The antibody Fv covered a patch of helix and adjoining loops on a non-specific lipid-transfer protein from a flowering plant (Mesangiospermae). Much of that surface consisted of small side chains and exposed backbone. Every structure and binding outcome described here was computed, and none was measured.

Target: MAREKSVMCMVMVLGVASIIRGTGAAEECSTVTALVAACSSFVNYGTPDPTPGAPCCVAMTTLSNIASSTEMRQAVCRCVMDLITTYNPNATAIATLPGFCGVSLGFTIDPNTDCE

Starting design: VH: EVQLQESGPSLVKPSQTLSLTCSVTGDSITRGFWSWIRKFPGNKLEYMGYIGGDGSTYYHPSLKSRISITRDTSKNQYYLQLNSVTTEDTATYYCARDRLKYWGQGTSVTVSS VL: DIVLTQSPATLSVTPGDSVSLSCRASQSVNRNLHWYQQKSHESPRLLIKYASTLESGIPSRFSGSGSGTDFTLSINSVETEDFGMYFCQQDNYFPLTFGGGTKLEIK

In silico complex, binder last:
Amino acid sequence: MAREKSVMCMVMVLGVASIIRGTGAAEECSTVTALVAACSSFVNYGTPDPTPGAPCCVAMTTLSNIASSTEMRQAVCRCVMDLITTYNPNATAIATLPGFCGVSLGFTIDPNTDCE
Amino acid sequence: EVQLQESGPSLVKPSQTLSLTCSVTGDSITRGFWSWIRKFPGNKLEYMGYIGGDGSTYYHPSLKSRISITRDTSKNQYYLQLNSVTTEDTATYYCARDRLKYWGQGTSVTVSS
Amino acid sequence: DIVLTQSPATLSVTPGDSVSLSCRASQSVNRNLHWYQQKSHESPRLLIKYASTLESGIPSRFSGSGSGTDFTLSINSVETEDFGMYFCQQDNYFPLTFGGGTKLEIK
């Protein structure tokens, strides 16, 4: 059925203030979006819980590896906050997602997180 | 089967620190999220916060200045510390796992002089 | 904070009666509303998750309905073991919040 708040469907248009790219920065938000979308059912509806080894947790491991430097962690954080603002996912689900997969992104997913 | 059990003092004096332990058996606290909830006299339930399997924490905004949730993964235990308690912190304290399907038995704590 | 308002506060019934308990949210929580039973001196027990999904091991006389802001827990033909407190809980927004409860008691 249609998933109105699916992260996969969010590639829309905002066309304004597009993320500048020194090169590669816009691709990194595309990558973050695609990786979080592997967890779309859990992130949008809170169920089913992610399990290690499943596609969602494999994607979260990849995201954790991308967020390995301070600069990249800040960029990942900003992309995640943008997803939250755009789609208003289940707040408990997205905040607890790294813990369910046993990975750390290096920042807390919470409305007051300062990515800088 | 997952089991959670609270332990700690039943009486704490005002201005002191309340410290509770949740002992977990049947699964590892290194995955999922592990919560503290309290029930006040009069049956009001309040979600206090959690520690995640990744070690991340969340605290209720009204408690953030005085709450700490920590863990010891080698003992498979996690802990609640609530500083500067008052009589208004008198409650039954529960630990719970994930979507609050699994709860401990609860431990009654009275804050009194 | 999302306020969950449960009504009635107390419901007095005879075993065999069918009842409905209400939970109303101060803003939409989508389907992320769950129902718990708590008997004296026991921990809360999950009955219904995601508005209408019966938890494994819960008798089929319990059912849930609703979405958004208005939710109902129904018990068809109340049994003596059903008396106690009932709470709704939302986990769509931080902080997680509970309703004030409905006490189901024998008439």

Numbering runs sequentially along each chain. Binder residues carry VH or VL, and residues without a prefix belong to the target. The template was the best design so far, beginning with the starting design.

## Trial 1

The swaps were VH R31→F/VH R99→H. VH R31 had rested against P52, and VH R99 had hydrogen-bonded to the G46 backbone. After these swaps, the binder showed a predicted gain in affinity, and it became the template.

VH F31 kept P52 and reached C101 and G102, while VH H99 hydrogen-bonded to D49 and packed against F100. A flat ring plausibly suited the proline and exposed backbone, though either swap could have supplied the gain.

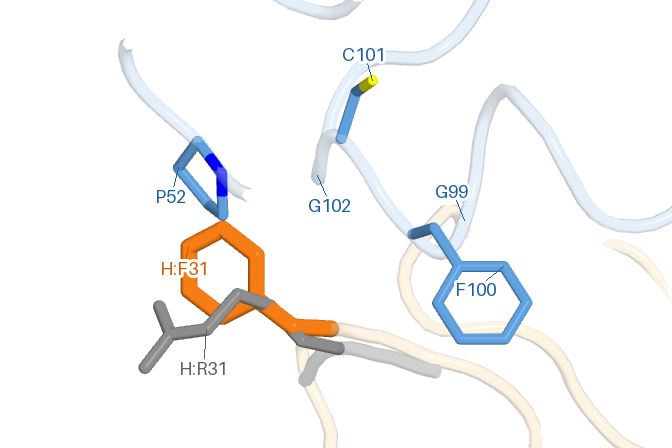
VH R31→F near P52, C101 and G102, with the old side chain gray, the new one orange and target residues blue. These views use one predicted model apiece and draw its polar contacts as dashes; only those that persist from model to model count as bonds in the text.

## Trial 2

In VH G32→D/VL N92→G, the glycine had shared a backbone hydrogen bond with G99, and the asparagine had hydrogen-bonded to N90. The pair made predicted binding far weaker.

No reliable pose emerged. An aspartate may have crowded the close backbone approach, but the missing asparagine could also have mattered.

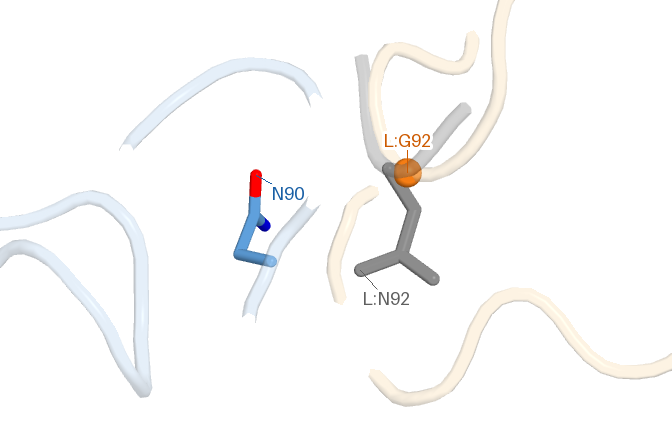
VL N92→G beside N90, laid onto the earlier design's pose.

## Trial 3

VH G32→D/VH G53→E replaced the glycine bonded to G99 and another that only grazed it. The variant was predicted to be a far worse binder than the template.

It could not be placed with confidence. Two added carboxylates facing an uncharged loop may have been costly to bury.

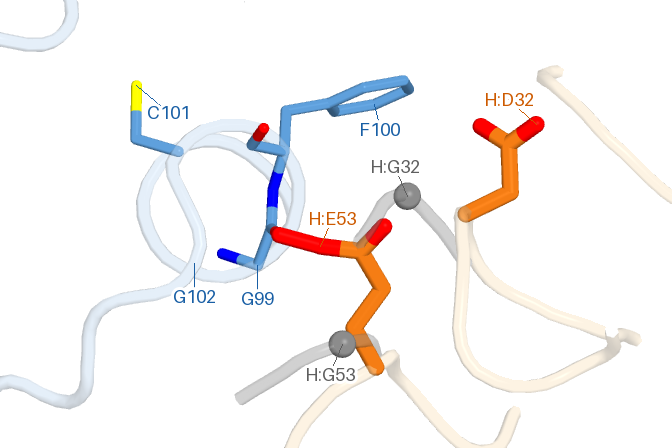
VH G32→D/VH G53→E near G99, F100, C101 and G102.

## Trial 4

VH F31→N/VL Y50→F changed the ring lying on P52, C101 and G102, and a tyrosine that hydrogen-bonded to the G46 backbone and touched T47. Relative to the template, this weakened the modelled association.

VH N31 traded its packing for a hydrogen bond to the F100 backbone. VL F50 lay against G46 and T47 without a hydrogen bond, and VH H99 lost its packing on F100. The new polar contact apparently did not repay these losses.

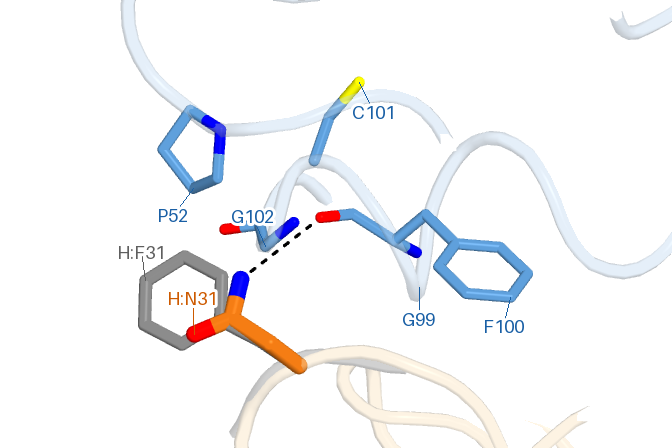
VH F31→N near P52, F100, C101 and G102.

## Trial 5

Before VH D54→T/VL F94→N, the aspartate had contacted P98, G99 and S104, and the phenylalanine had covered T92 and A95. After the swaps, the binder showed a large loss in computed affinity.

Its position was uncertain. Losing either the acid or the aromatic cover over the helix could have been responsible.

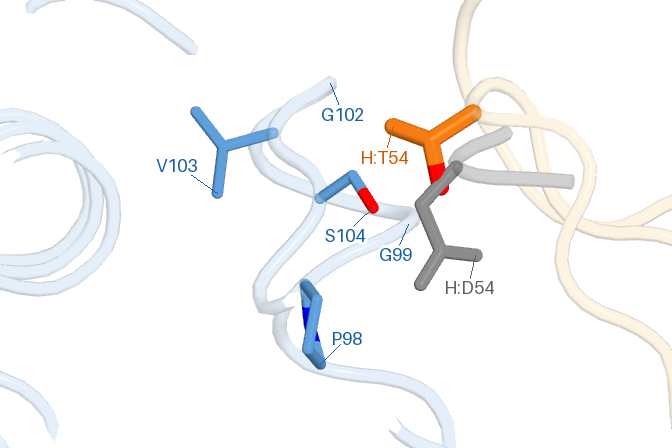
VH D54→T near P98, G99 and S104, laid onto the earlier design's pose.

## Trial 6

VL D91→E lengthened a CDR-L3 residue whose backbone hydrogen-bonded to T92. The swap made predicted binding stronger and was carried forward.

The backbone bond remained, and VL F94 gained contact with T96. The extra methylene may have let the loop settle better against the helix, since the glutamate itself found no new partner.

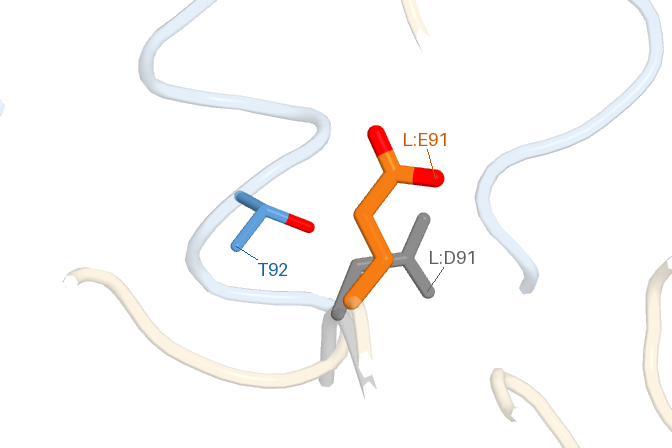
VL D91→E beside T92.

## Trial 7

VH G53→F/VL N32→R enlarged two residues that had only brushed the target, the first at G99 and the second at Y45 and N90. The variant was expected to bind far worse than the template.

No dependable pose was found. A light contact need not mean spare room, and either bulky side chain may have obstructed the fit.

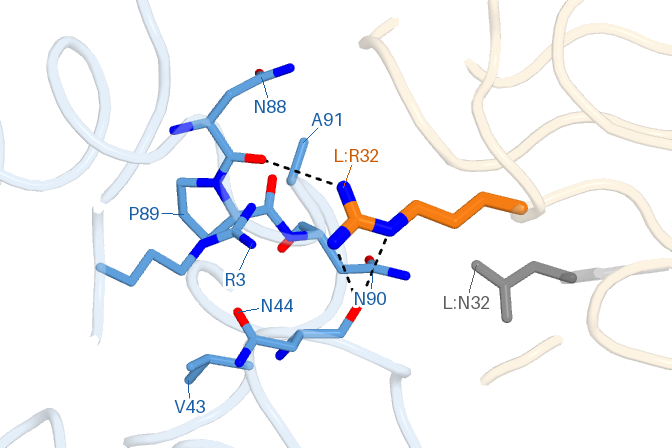
VL N32→R near N44, P89, N90 and A91.

## Trial 8

VH F33→G removed a ring that had packed against T96 and F100. Relative to the template, it greatly weakened the predicted association.

The glycine scarcely reached T96. Packing also disappeared between VH H99 and D49 and between VL F94 and T96. This lone swap suggested that a substantial side chain here both filled the interface and steadied its neighbors.

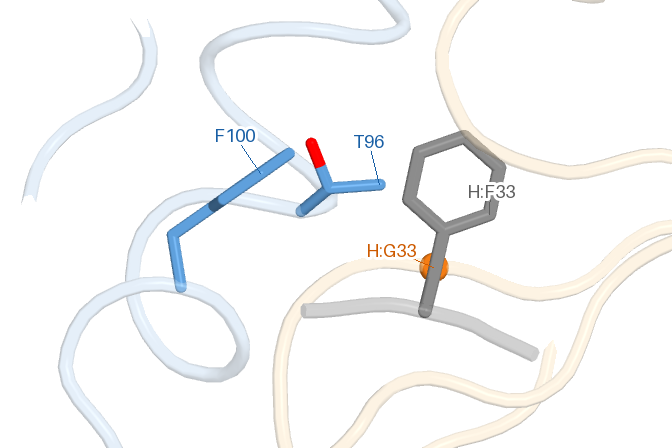
VH F33→G beside T96 and F100.

## Trial 9

VH F31→T/VL E91→I replaced the ring over P52, C101 and G102 and the glutamate whose backbone bonded to T92. Afterward, the binder showed a steep loss in predicted affinity.

The pose was unresolved. Threonine offered less packing surface, and branched isoleucine may have disturbed CDR-L3, but their effects could not be separated.

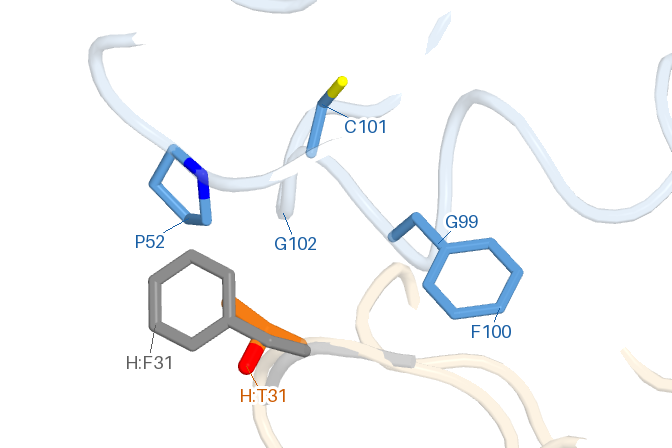
VH F31→T near P52, C101 and G102.

## Trial 10

In VH F33→R/VH D54→E, the phenylalanine had lain against T96 and F100, and the aspartate against P98, G99 and S104. The pair made modelled binding stronger, and the variant became the template.

VH R33 kept both contacts, probably because arginine's long chain could pack where glycine could not. VH E54 kept its partners, reached V103 and hydrogen-bonded to the G99 backbone. Meanwhile VH H99 stopped packing on F100, and VL N92 lost its bond to N90. The longer acid offered a plausible explanation, but neither swap was tested alone.

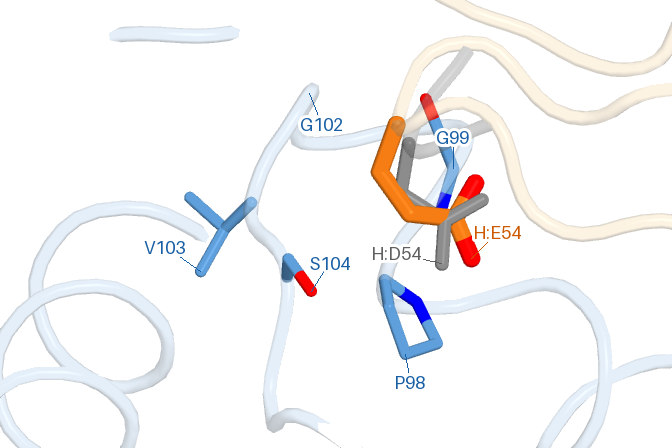
VH D54→E near P98, G99, V103 and S104.

## Trial 11

VH G32→A/VL N92→D altered the glycine bonded to G99 and an asparagine that now only skimmed N90, A91 and T92. The variant was computed to be a much poorer binder than the template.

VH A32 kept the backbone bond and added packing on F100, while VL D92 remained marginal. These contacts did not explain the loss.

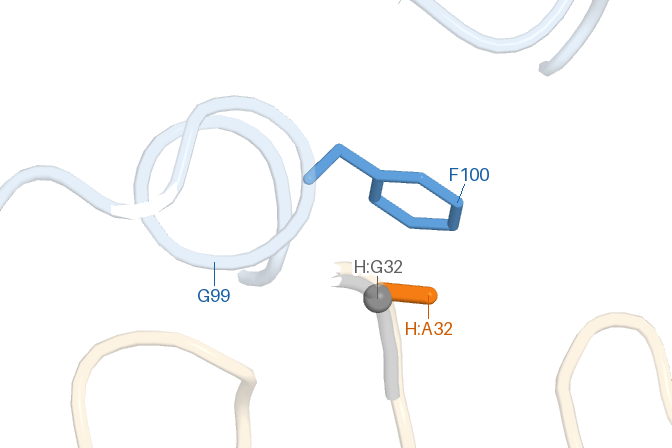
VH G32→A beside G99 and F100.

## Trial 12

VL Y93→V shortened a side chain that had rested on A91. Relative to the template, it left the predicted association about the same, and it was not kept.

The valine made only glancing contact with A91 and T92, suggesting that the ring had contributed little.

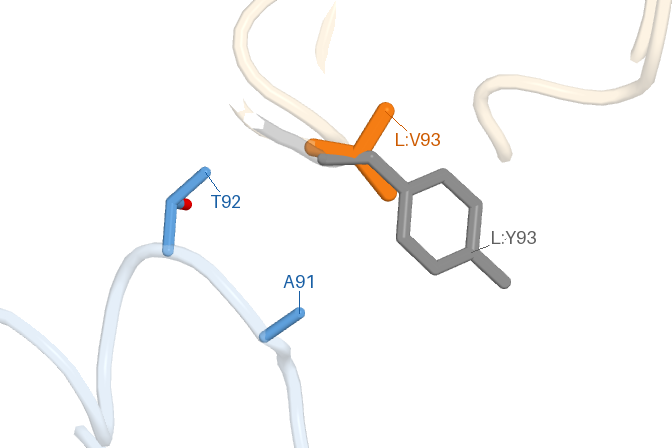
VL Y93→V beside A91 and T92.

## Trial 13

VH E54→K/VH D98→T replaced two acids. VH E54 had spanned P98, G99, V103 and S104, bonding to the G99 backbone, and VH D98 had packed on F100 near the like-charged D49. After the swaps, the binder showed a large predicted loss in affinity.

No convincing pose remained. Any relief of repulsion from D49 was apparently outweighed, perhaps by the charge reversal at VH 54.

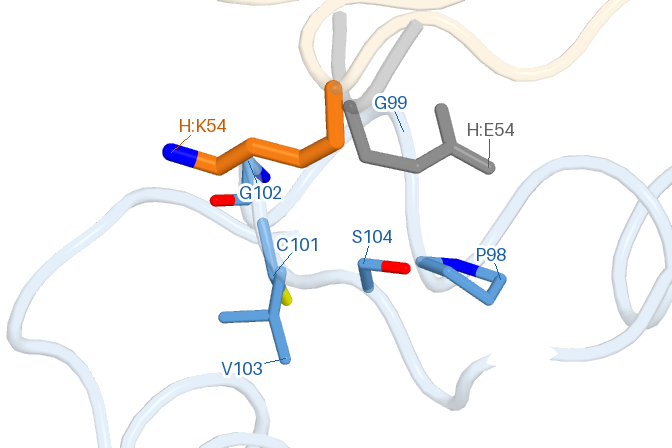
VH E54→K near P98, G99, V103 and S104, laid onto the earlier design's pose.

## Trial 14

VH G32→R/VH H99→Y changed the residues hydrogen-bonded to G99 and D49, respectively. This made computed binding far weaker.

VH R32 kept the backbone bond, formed a salt bridge with D49 and touched F100. VH Y99 gave up D49 to lie against F42 and G46. VL Y50 and VL E91 gained packing, while VL Y93 lost A91 and VL F94 lost T96. The added bulk may have shifted the Fv unfavorably despite the attractive new contacts.

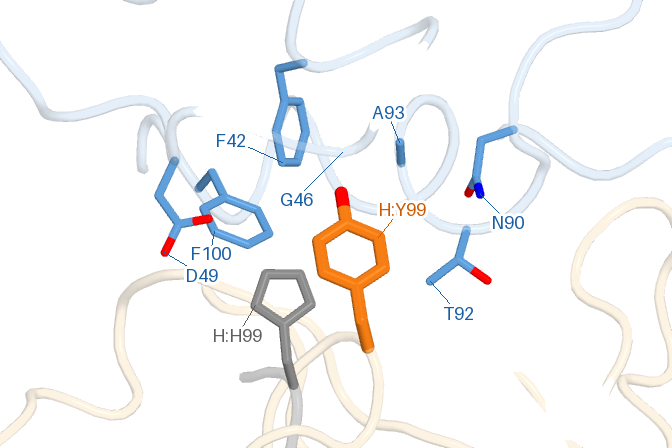
VH H99→Y near F42, G46, D49 and F100.

## Trial 15

In VH Y50→K/VL L96→K, the tyrosine had packed against T96, and the leucine had just reached T92. The variant was predicted to bind much worse than the template.

Its placement was unreliable. Two lysines facing an uncharged helix may have lost water without finding partners.

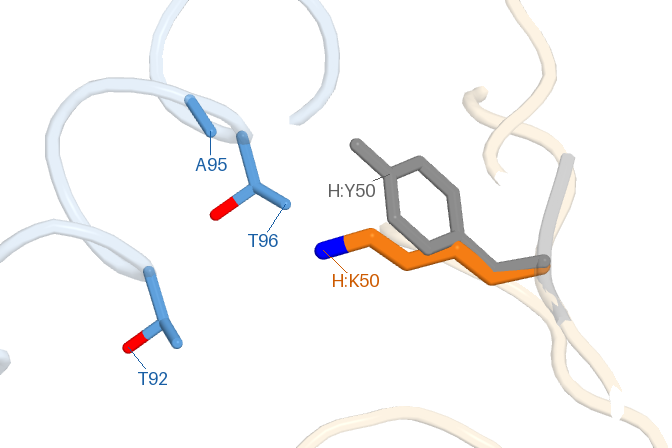
VH Y50→K near T92, A95 and T96, laid onto the earlier design's pose.

## Trial 16

VH Y50→F/VL Y93→K replaced the tyrosines lying on T96 and A91. Relative to the template, the pair weakened the expected association.

VH F50 still covered T96, and VL K93 hardly reached T92. VH E54 lost its bond to G99, and VH D98 its packing on F100. Since valine had been tolerated at VL 93, the lysine's charge or the missing hydroxyl at VH 50 seemed likelier causes than the lost ring.

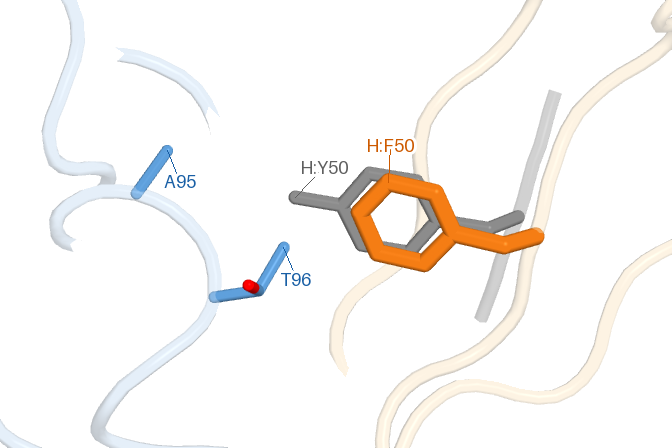
VH Y50→F beside A95 and T96.

## Trial 17

VL Y50→R replaced the tyrosine that bonded to the G46 backbone and touched T47. After the swap, predicted affinity was roughly level with the template, which stayed unchanged.

The arginine hydrogen-bonded to the Y45 backbone and packed against Y45 and T47. One long hydrogen-bond donor apparently stood in for another.

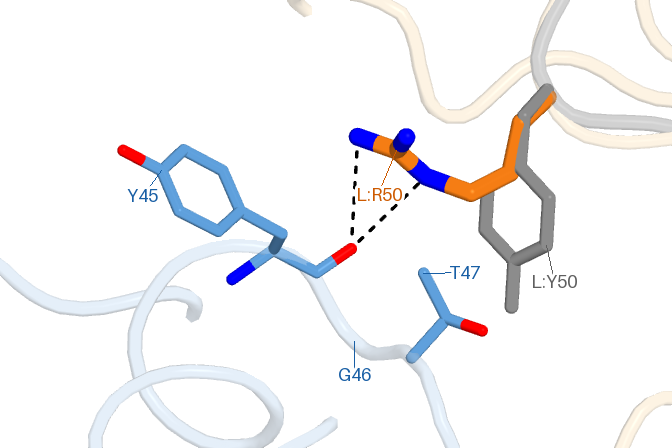
VL Y50→R beside Y45, G46 and T47.

## Trial 18

VH F31→V/VH D98→R changed the ring on P52, C101 and G102 and the acid lying against F100 near D49. The pair made predicted binding far weaker.

No trustworthy pose was obtained. A charge complementary to D49 was not enough, perhaps because arginine fitted poorly or valine covered too little surface.

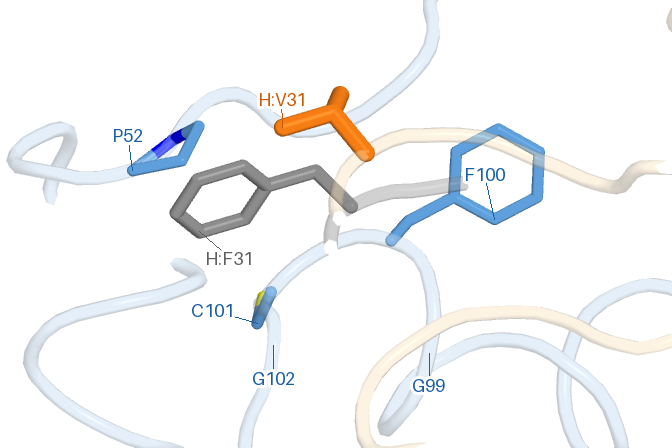
VH F31→V near P52, C101 and G102, laid onto the earlier design's pose.

## What the predictions favored

The best design came from trial 10 and carried VH R31→F/VH F33→R/VH D54→E/VH R99→H/VL D91→E. It was predicted to bind far better than the starting design, with a confidently modelled interface.

Final design: VH: EVQLQESGPSLVKPSQTLSLTCSVTGDSITFGRWSWIRKFPGNKLEYMGYIGGEGSTYYHPSLKSRISITRDTSKNQYYLQLNSVTTEDTATYYCARDHLKYWGQGTSVTVSS VL: DIVLTQSPATLSVTPGDSVSLSCRASQSVNRNLHWYQQKSHESPRLLIKYASTLESGIPSRFSGSGSGTDFTLSINSVETEDFGMYFCQQENYFPLTFGGGTKLEIK

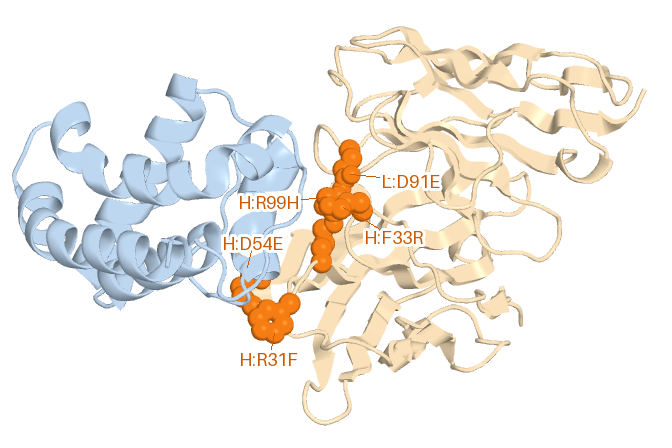
The whole final complex, with the target pale blue, the binder pale orange and side chains that differ from the start as orange spheres.

The predictions favored close packing and backbone hydrogen bonds along the target from T92 to S104. The preferred heavy chain had an aromatic ring at VH 31 over P52, C101 and G102, glycine at VH 32 against G99, and a large side chain at VH 33 over T96 and F100. It also had tyrosine at VH 50 on T96, glutamate at VH 54 reaching the G99 backbone, and histidine at VH 99 bonding to D49. The light chain did best with glutamate at VL 91 and phenylalanine at VL 94 along the helix. VL 50 accepted either tyrosine or arginine as a backbone donor, and VL 93 did not need its ring.

Stripping the side chain from VH 33 was the clearest thing to avoid. The predictions also disfavored enlarging the glycines at VH 32 and VH 53, shrinking VH 31, placing lysines against the helix, and replacing VH D98 despite its closeness to D49, although those warnings all rested on paired swaps.